# Tuning a nanobody against a Bifidobacterium simiarum toxin

The starting design was a 124-residue nanobody that sat with CDR3 and CDR1 against a toxin from Bifidobacterium simiarum, possibly a single domain of it. All structures and binding effects here came from computation rather than measurement.

Target: MNDHFIWFDSKFPWQVYLRIREDDVPAKILRSAYKHQLTTTDIIHAWRTSIGPIAVDDSREDAVYIFLGPKPHAMSWIELGVIFRNDIPIIAHAMKARPKYLRKAGLL

Starting nanobody: QVQLQESGGGLVQAGGSLKLSCTASGLTIGPHRMGWFRQIARKKREFVASISSSGSTTNYLDSVKGRFIISRDDAKNTLYLQMNSLKPEDTAVYYCAAVNPARYRVIASNVAYWGQGTQVTVSS

Co-folded model of the target and the binder:
Amino acid sequence: MNDHFIWFDSKFPWQVYLRIREDDVPAKILRSAYKHQLTTTDIIHAWRTSIGPIAVDDSREDAVYIFLGPKPHAMSWIELGVIFRNDIPIIAHAMKARPKYLRKAGLL
Amino acid sequence: QVQLQESGGGLVQAGGSLKLSCTASGLTIGPHRMGWFRQIARKKREFVASISSSGSTTNYLDSVKGRFIISRDDAKNTLYLQMNSLKPEDTAVYYCAAVNPARYRVIASNVAYWGQGTQVTVSS
Repeated sequence: MNDHFIWFDSKFPWQVYLRIREDDVPAKILRSAYKHQLTTTDIIHAWRTSIGPIAVDDSREDAVYIFLGPKPHAMSWIELGVIFRNDIPIIAHAMKARPKYLRKAGLL
Repeated sequence: QVQLQESGGGLVQAGGSLKLSCTASGLTIGPHRMGWFRQIARKKREFVASISSSGSTTNYLDSVKGRFIISRDDAKNTLYLQMNSLKPEDTAVYYCAAVNPARYRVIASNVAYWGQGTQVTVSS
């Protein structure tokens, strides 16, 4: 299985649309982020509109930072697990946000 | 639980110096752009200084350029603000800020975590 990174660079594709979020940091998306059936579009939208990090799980070799972003056209939130290597955000996990993180963020 | 705790504030005469520290717990500051903001009573929090996650880029409010120096020591999980040539106009509560790593701009709306604040009072 080949690990694929999908670069999201909001600055480059949005240069024609001036009021799109200029301060978005691009991220790589690991194949593992798709295991809960979210689309690339959902994940990118959640990252661009995310709040956080709201928690960190540093029990592993790389700390995993938890972000929350809304799902487009839905009344739900996406939980993103993000690792930082060489200052590059790497989205390793994406799923419907668990209630514990929604409560921590004041969204429940 | 994430906490940013400032220290080093106090009373100082005009022309004096103070060094603020901000130590993080429950959070590794490494991925965060970090900043200092200040607040004079009932005004909005005003940007003072910022430092990139790598430490290579700093930015300053024009009125503090040349007098204040922001730095970080990620091994100690600590952010610093060296304040020199202090003026009465620098009197404020100073806040440490950790910016959401999904954002480039060091502005209040992008801050993920705020410190509790430390008072700096500069007398004439």

Numbering runs sequentially along each chain, with no antibody scheme. CDR3 lay along the target's acidic loop, Glu22 to Pro26, and reached its Trp47, Arg48 and Ser50. The binder's Pro31, His32, Pro101 and Tyr113 covered a largely nonpolar patch formed by target Pro53, Tyr65, Phe67 and Phe84. Each round was compared with the parent sequence, the best design up to then.

## Around target Ser50 and Tyr65

Round 1 tried N100P in CDR3, which ranked far lower. Asn100 had hydrogen-bonded to the backbone of target Ser50, and the variant could not be docked with confidence. Proline cannot donate a hydrogen bond and restricts the backbone, either of which may have mattered.

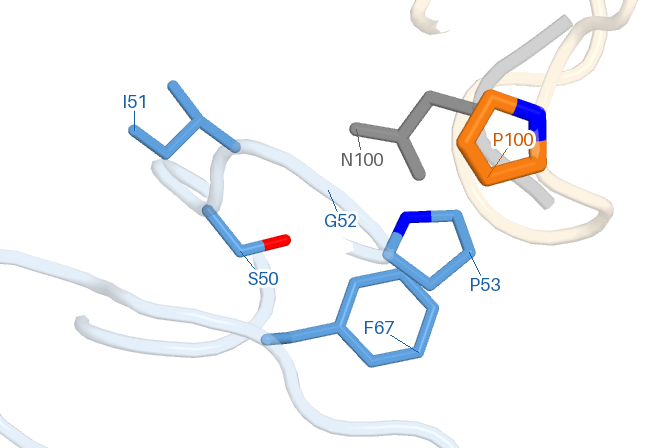
N100P overlaid on the parent's pose near target Ser50 and Phe67, with the old side chain gray, the new one orange and target residues blue. Each close-up shows one of several predicted models, with close polar atoms joined by dashes; only those that persist from model to model count as bonds in the text.

T28W, in round 2, was predicted to be harmful. Thr28 in CDR1 had only grazed target Tyr65. Tryptophan gave no reliable pose, so crowding by its large ring was only a guess.

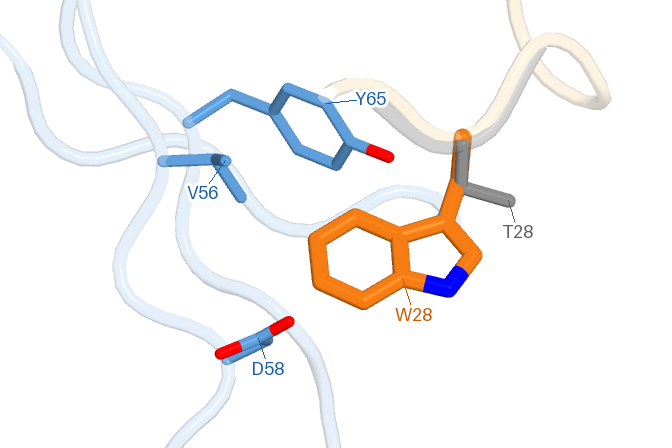
T28W overlaid on the parent's pose beside target Val56, Asp58 and Tyr65.

In round 3, R105Y in CDR3 was predicted to be harmless, ranking about level. Arg105 had rested on target Asp23. Tyrosine packed and hydrogen-bonded with both Glu22 and Asp23, and binder Thr28 settled against target Tyr65. The added contacts brought no net gain, and arginine stayed.

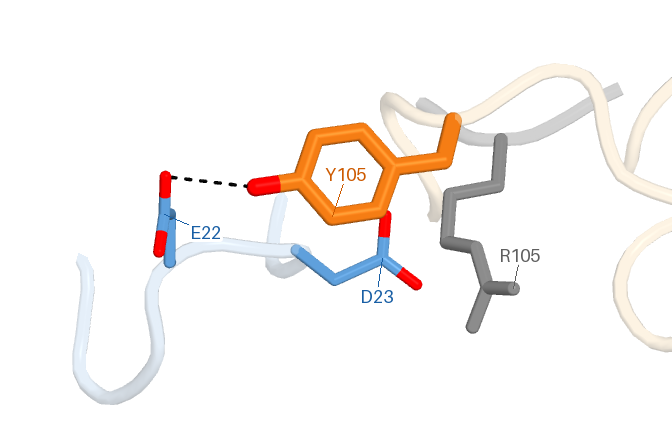
R105Y beside target Glu22 and Asp23.

Round 4 combined T28S and P31V in CDR1 and ranked higher, giving a new parent sequence. Ser28 brushed target Tyr65 as threonine had, and Val31 covered target Tyr65 and Phe84 as proline had. Valine suits aromatic neighbors, but the unchanged partners did not explain the gain, and neither change could be credited alone.

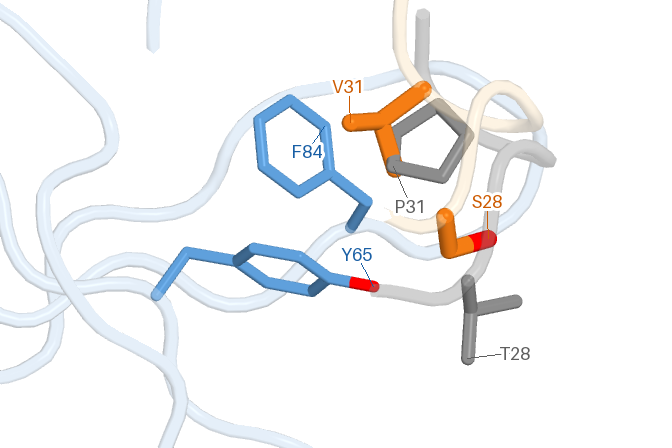
T28S and P31V with target Tyr65 and Phe84.

## The acidic loop and target Pro53

N110Q in round 5 was predicted to be very harmful. Asn110 in CDR3 had hydrogen-bonded to target Asp23, and with glutamine the placement became uncertain. Both carry an amide, so the site may depend on its exact reach.

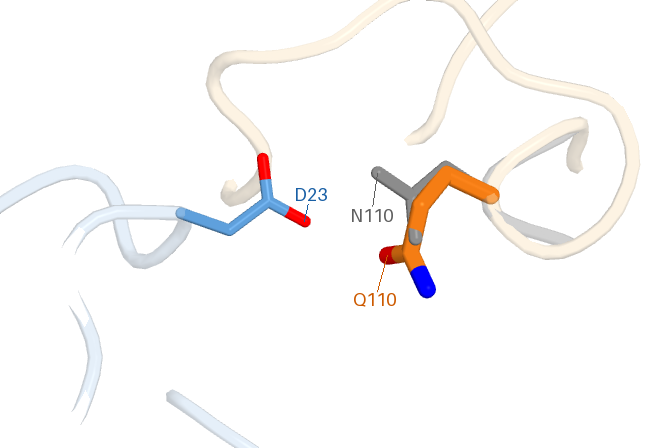
N110Q overlaid on the parent's pose beside target Asp23.

Round 6 paired P101L with Y104W and ranked much lower. Pro101 had nestled among target Pro53, Phe67 and Phe84. Tyr104 had lain along target Asp23 to Pro26, bonding backbone to backbone with Asp23. No trustworthy pose emerged, and either larger side chain could have been responsible.

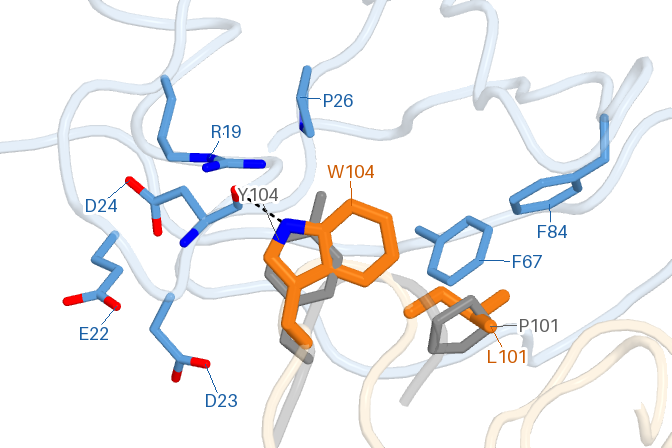
P101L and Y104W with target Asp23, Asp24, Pro26, Phe67 and Phe84.

H32F, in round 7, was predicted to be helpful and was carried forward. Both histidine and phenylalanine at this CDR1 position packed against target Pro53. Aromatic faces stack well on proline, and the less polar ring was probably easier to bury there.

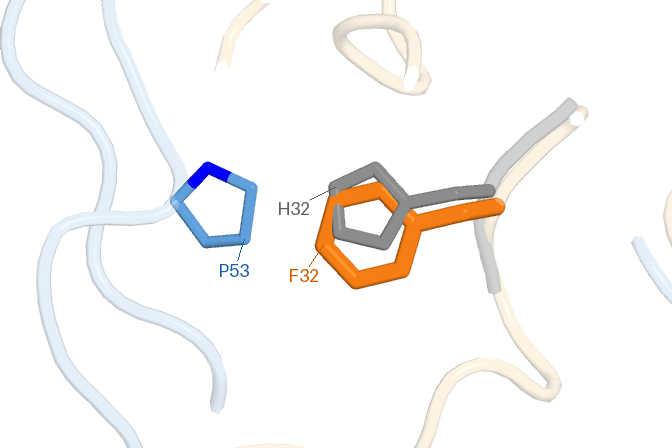
H32F beside target Pro53.

With R103F and Y104D in round 8, the design ranked far lower. In this parent, Arg103 had touched target Asp23 and formed a salt bridge with Asp24, despite the like charge of target Arg21 nearby. The variant had no dependable pose. Together the changes removed a positive charge, stripped away Tyr104's ring and put an acid beside an acidic loop, all plausible costs.

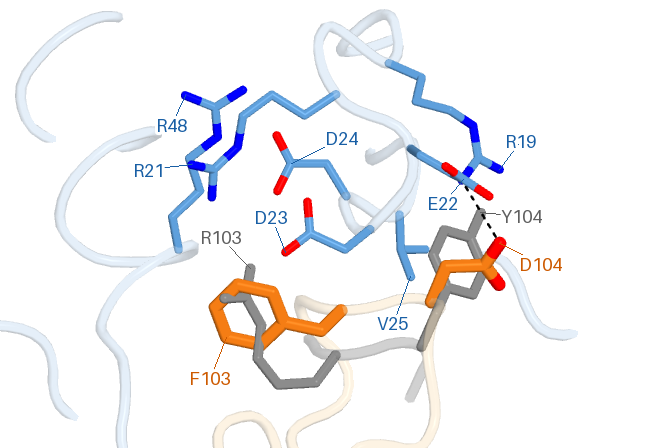
R103F and Y104D with target Arg21, Asp23, Asp24 and Arg48.

## The nonpolar patch and neighboring CDR3 contacts

Round 9 introduced V31K, predicted to be strongly harmful. Valine had contacted both target Tyr65 and Phe84, whereas lysine kept only Phe84. A long, charged side chain seemed a poor match for a spot that had accommodated compact, nonpolar proline and valine.

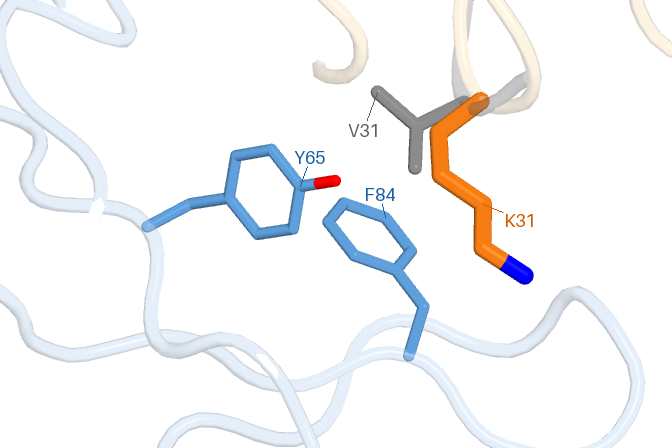
V31K beside target Tyr65 and Phe84.

Y104N with A112G ranked far lower in round 10. Asparagine offered much less surface than Tyr104 had spread over the target's acidic loop. Ala112 had scarcely met target Gly52, though glycine could have loosened CDR3. The pose was uncertain, and the two effects could not be separated.

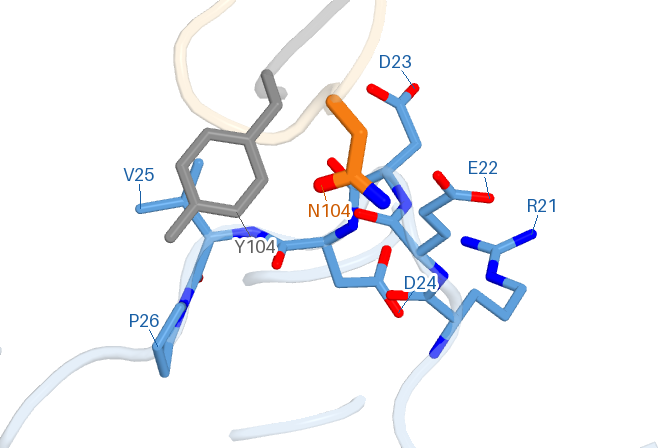
Y104N overlaid on the parent's pose along target Arg21 to Pro26.

Round 11 brought N100Y and Y113L, together predicted to be very harmful. Asn100 had bonded to the backbone of target Ser50, while Tyr113 had leaned on target Pro53 and bonded to its backbone. Tyrosine is much bulkier than asparagine, and leucine has no polar group. Either might have upset the fit, but there was no credible pose to consult.

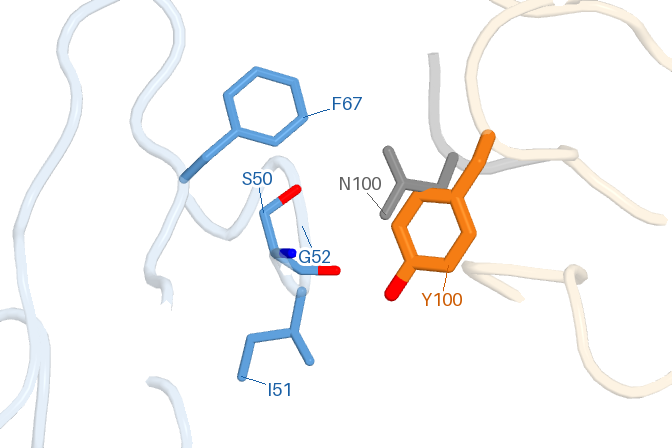
N100Y overlaid on the parent's pose near target Ser50, Ile51, Gly52 and Phe67.

L27M ranked higher in round 12 and joined the parent sequence. Leu27 in CDR1 had by then been packing on target Pro53 and Val56. Methionine kept Pro53 and traded Val56 for Ala55 and Tyr65. Its flexible, unbranched chain probably followed this nonpolar surface more closely.

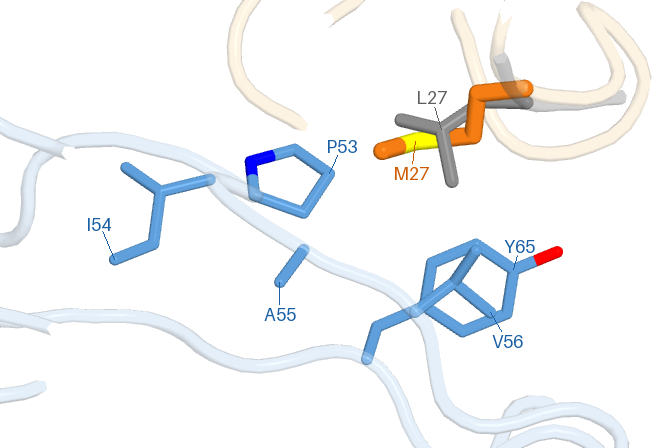
L27M with target Pro53, Ala55, Val56 and Tyr65.

## The target's acidic residues and the rim of the site

In round 13, R105N was predicted to be highly harmful. Arg105 had now been forming a salt bridge with target Glu22, besides packing and a backbone hydrogen bond at Asp23. Asparagine left the pose in doubt. Since neutral tyrosine had been tolerated earlier, lost reach seemed a likelier reason than lost charge alone.

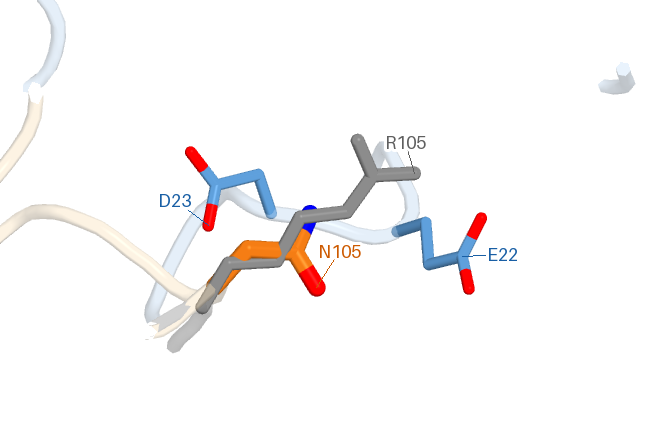
R105N overlaid on the parent's pose beside target Glu22 and Asp23.

G26Y, round 14's change, ranked much lower. Neither residue at this CDR1 position made steady contact with the target. Yet the pose shifted, and the salt bridges from Arg103 to target Asp24 and from Arg105 to target Glu22 disappeared. Glycine may have permitted a backbone shape that tyrosine could not adopt.

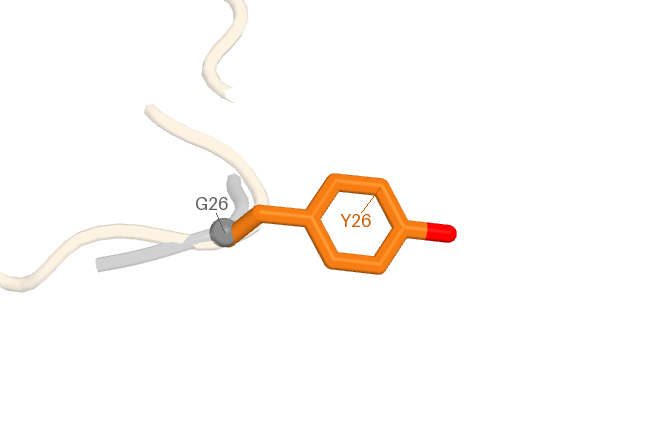
G26Y with the old binder overlaid on the new pose and no target residue close enough to draw.

Round 15 tested R33F and N110H, which ranked far lower. Arg33 in CDR1 had skimmed target Val25, and phenylalanine made no lasting contact. His110 touched target Asp23 without asparagine's hydrogen bond. Binder Asn100 gained a bond to target Ser50, but Arg103 lost its hold on target Asp23 and Asp24, and binder Ser53 in CDR2 lost a bond to target Asp87. A weaker polar network was a plausible cause, though it could not be assigned to one change.

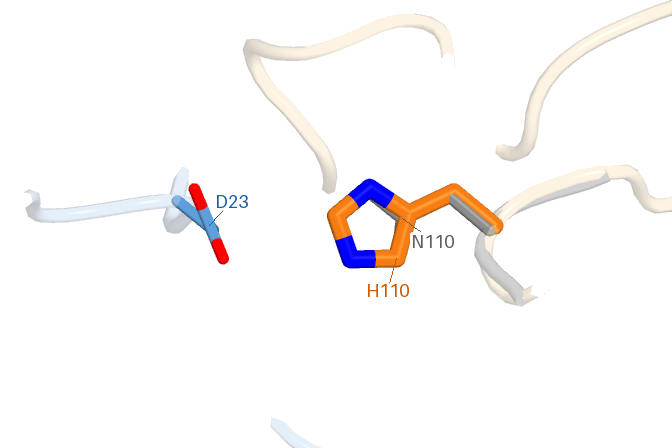
N110H beside target Asp23.

A102M was predicted to be very harmful in round 16. Ala102 had sat against target Trp47, with its backbone bonded to that of target Val25. Methionine could not be placed reliably. Such a close backbone approach probably left room for only a small side chain.

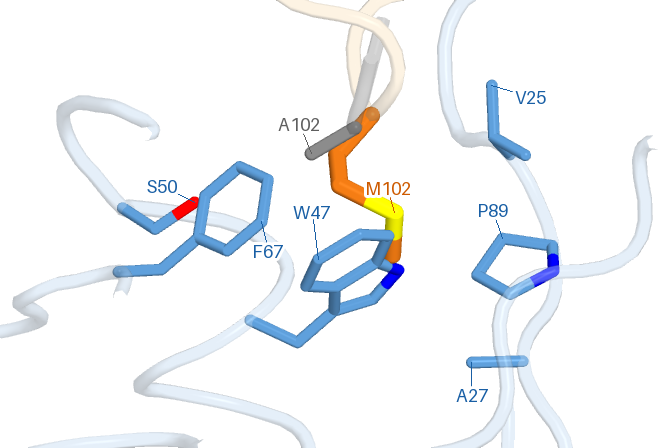
A102M overlaid on the parent's pose near target Val25, Trp47, Ser50 and Phe67.

Round 17 made R103Y, and the design ranked far lower. Arg103 had formed salt bridges with target Asp23 and Asp24, while packing on target Arg48 and bonding to its backbone. The variant's pose was unreliable, but a neutral ring cannot replace those charge pairs, which may also have mattered for phenylalanine in round 8.

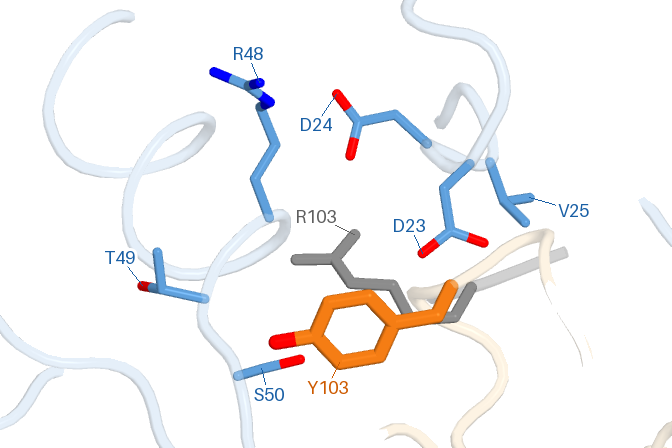
R103Y overlaid on the parent's pose near target Asp23, Asp24 and Arg48.

V31P and R105I together were predicted to be strongly harmful in round 18, and no convincing pose was found. Position 31, facing target Tyr65 and Phe84, returned to its original proline. Isoleucine lacked the long reach and polar tip with which both arginine and tyrosine had met target Glu22. How much each change cost remained unknown.

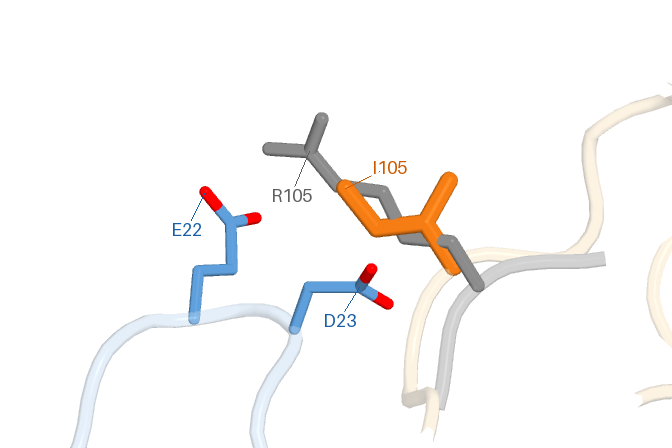
R105I overlaid on the parent's pose beside target Glu22 and Asp23.

Y113K ranked lower in round 19. Tyr113 had hydrogen-bonded to the backbone of target Pro53, whereas lysine found no steady partner. The bond from binder Ser53 to target Asp87 and the salt bridge from Arg105 to target Glu22 also went, suggesting that tyrosine helped steady the wider interface.

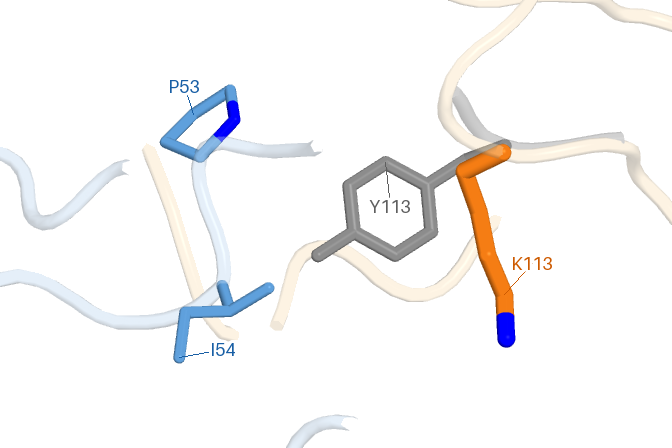
Y113K beside target Pro53 and Ile54.

## What the target wants at the interface

The best design came from round 12 and carried L27M, T28S, P31V and H32F, all in CDR1. It ranked far higher than the start, with a confidently predicted interface.

Best sequence: QVQLQESGGGLVQAGGSLKLSCTASGMSIGVFRMGWFRQIARKKREFVASISSSGSTTNYLDSVKGRFIISRDDAKNTLYLQMNSLKPEDTAVYYCAAVNPARYRVIASNVAYWGQGTQVTVSS

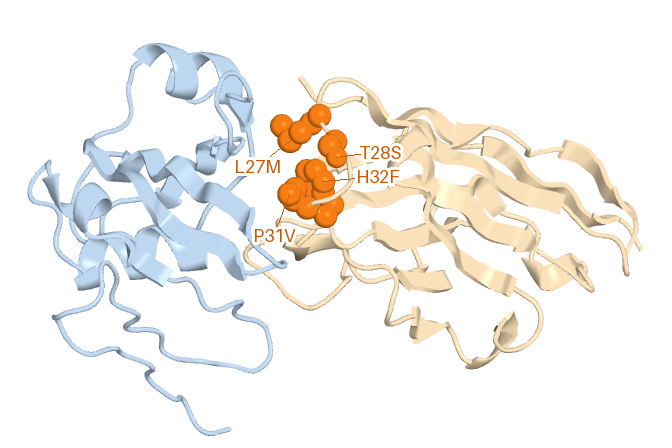
The final complex, with the target pale blue, the binder pale orange and the side chains changed from the start as orange spheres.

At the target's nonpolar patch, the predictions favored flexible Met27, compact Val31 and aromatic Phe32. Ser28 came along with Val31 and was never tested alone. Pro101 filled out this contact, though it too was only changed as part of a pair.

At the acidic loop, they favored Arg103 for its salt bridges, Asn110 for its short amide, and a long side chain with a polar tip at 105, either arginine or tyrosine. Tyr104 supplied broad packing, and every variant replacing it ranked lower, always with a second change present. Small Ala102 suited the close approach to target Val25 and Trp47. Asn100 and Tyr113 bonded to the target's backbone, and binder Ser53 added a bond to target Asp87.

The predictions argued against bulk at binder positions 28 and 102, lysine at 31 or 113, proline at 100 and a short side chain at 105. They also favored keeping Gly26, even though it had no steady contact of its own.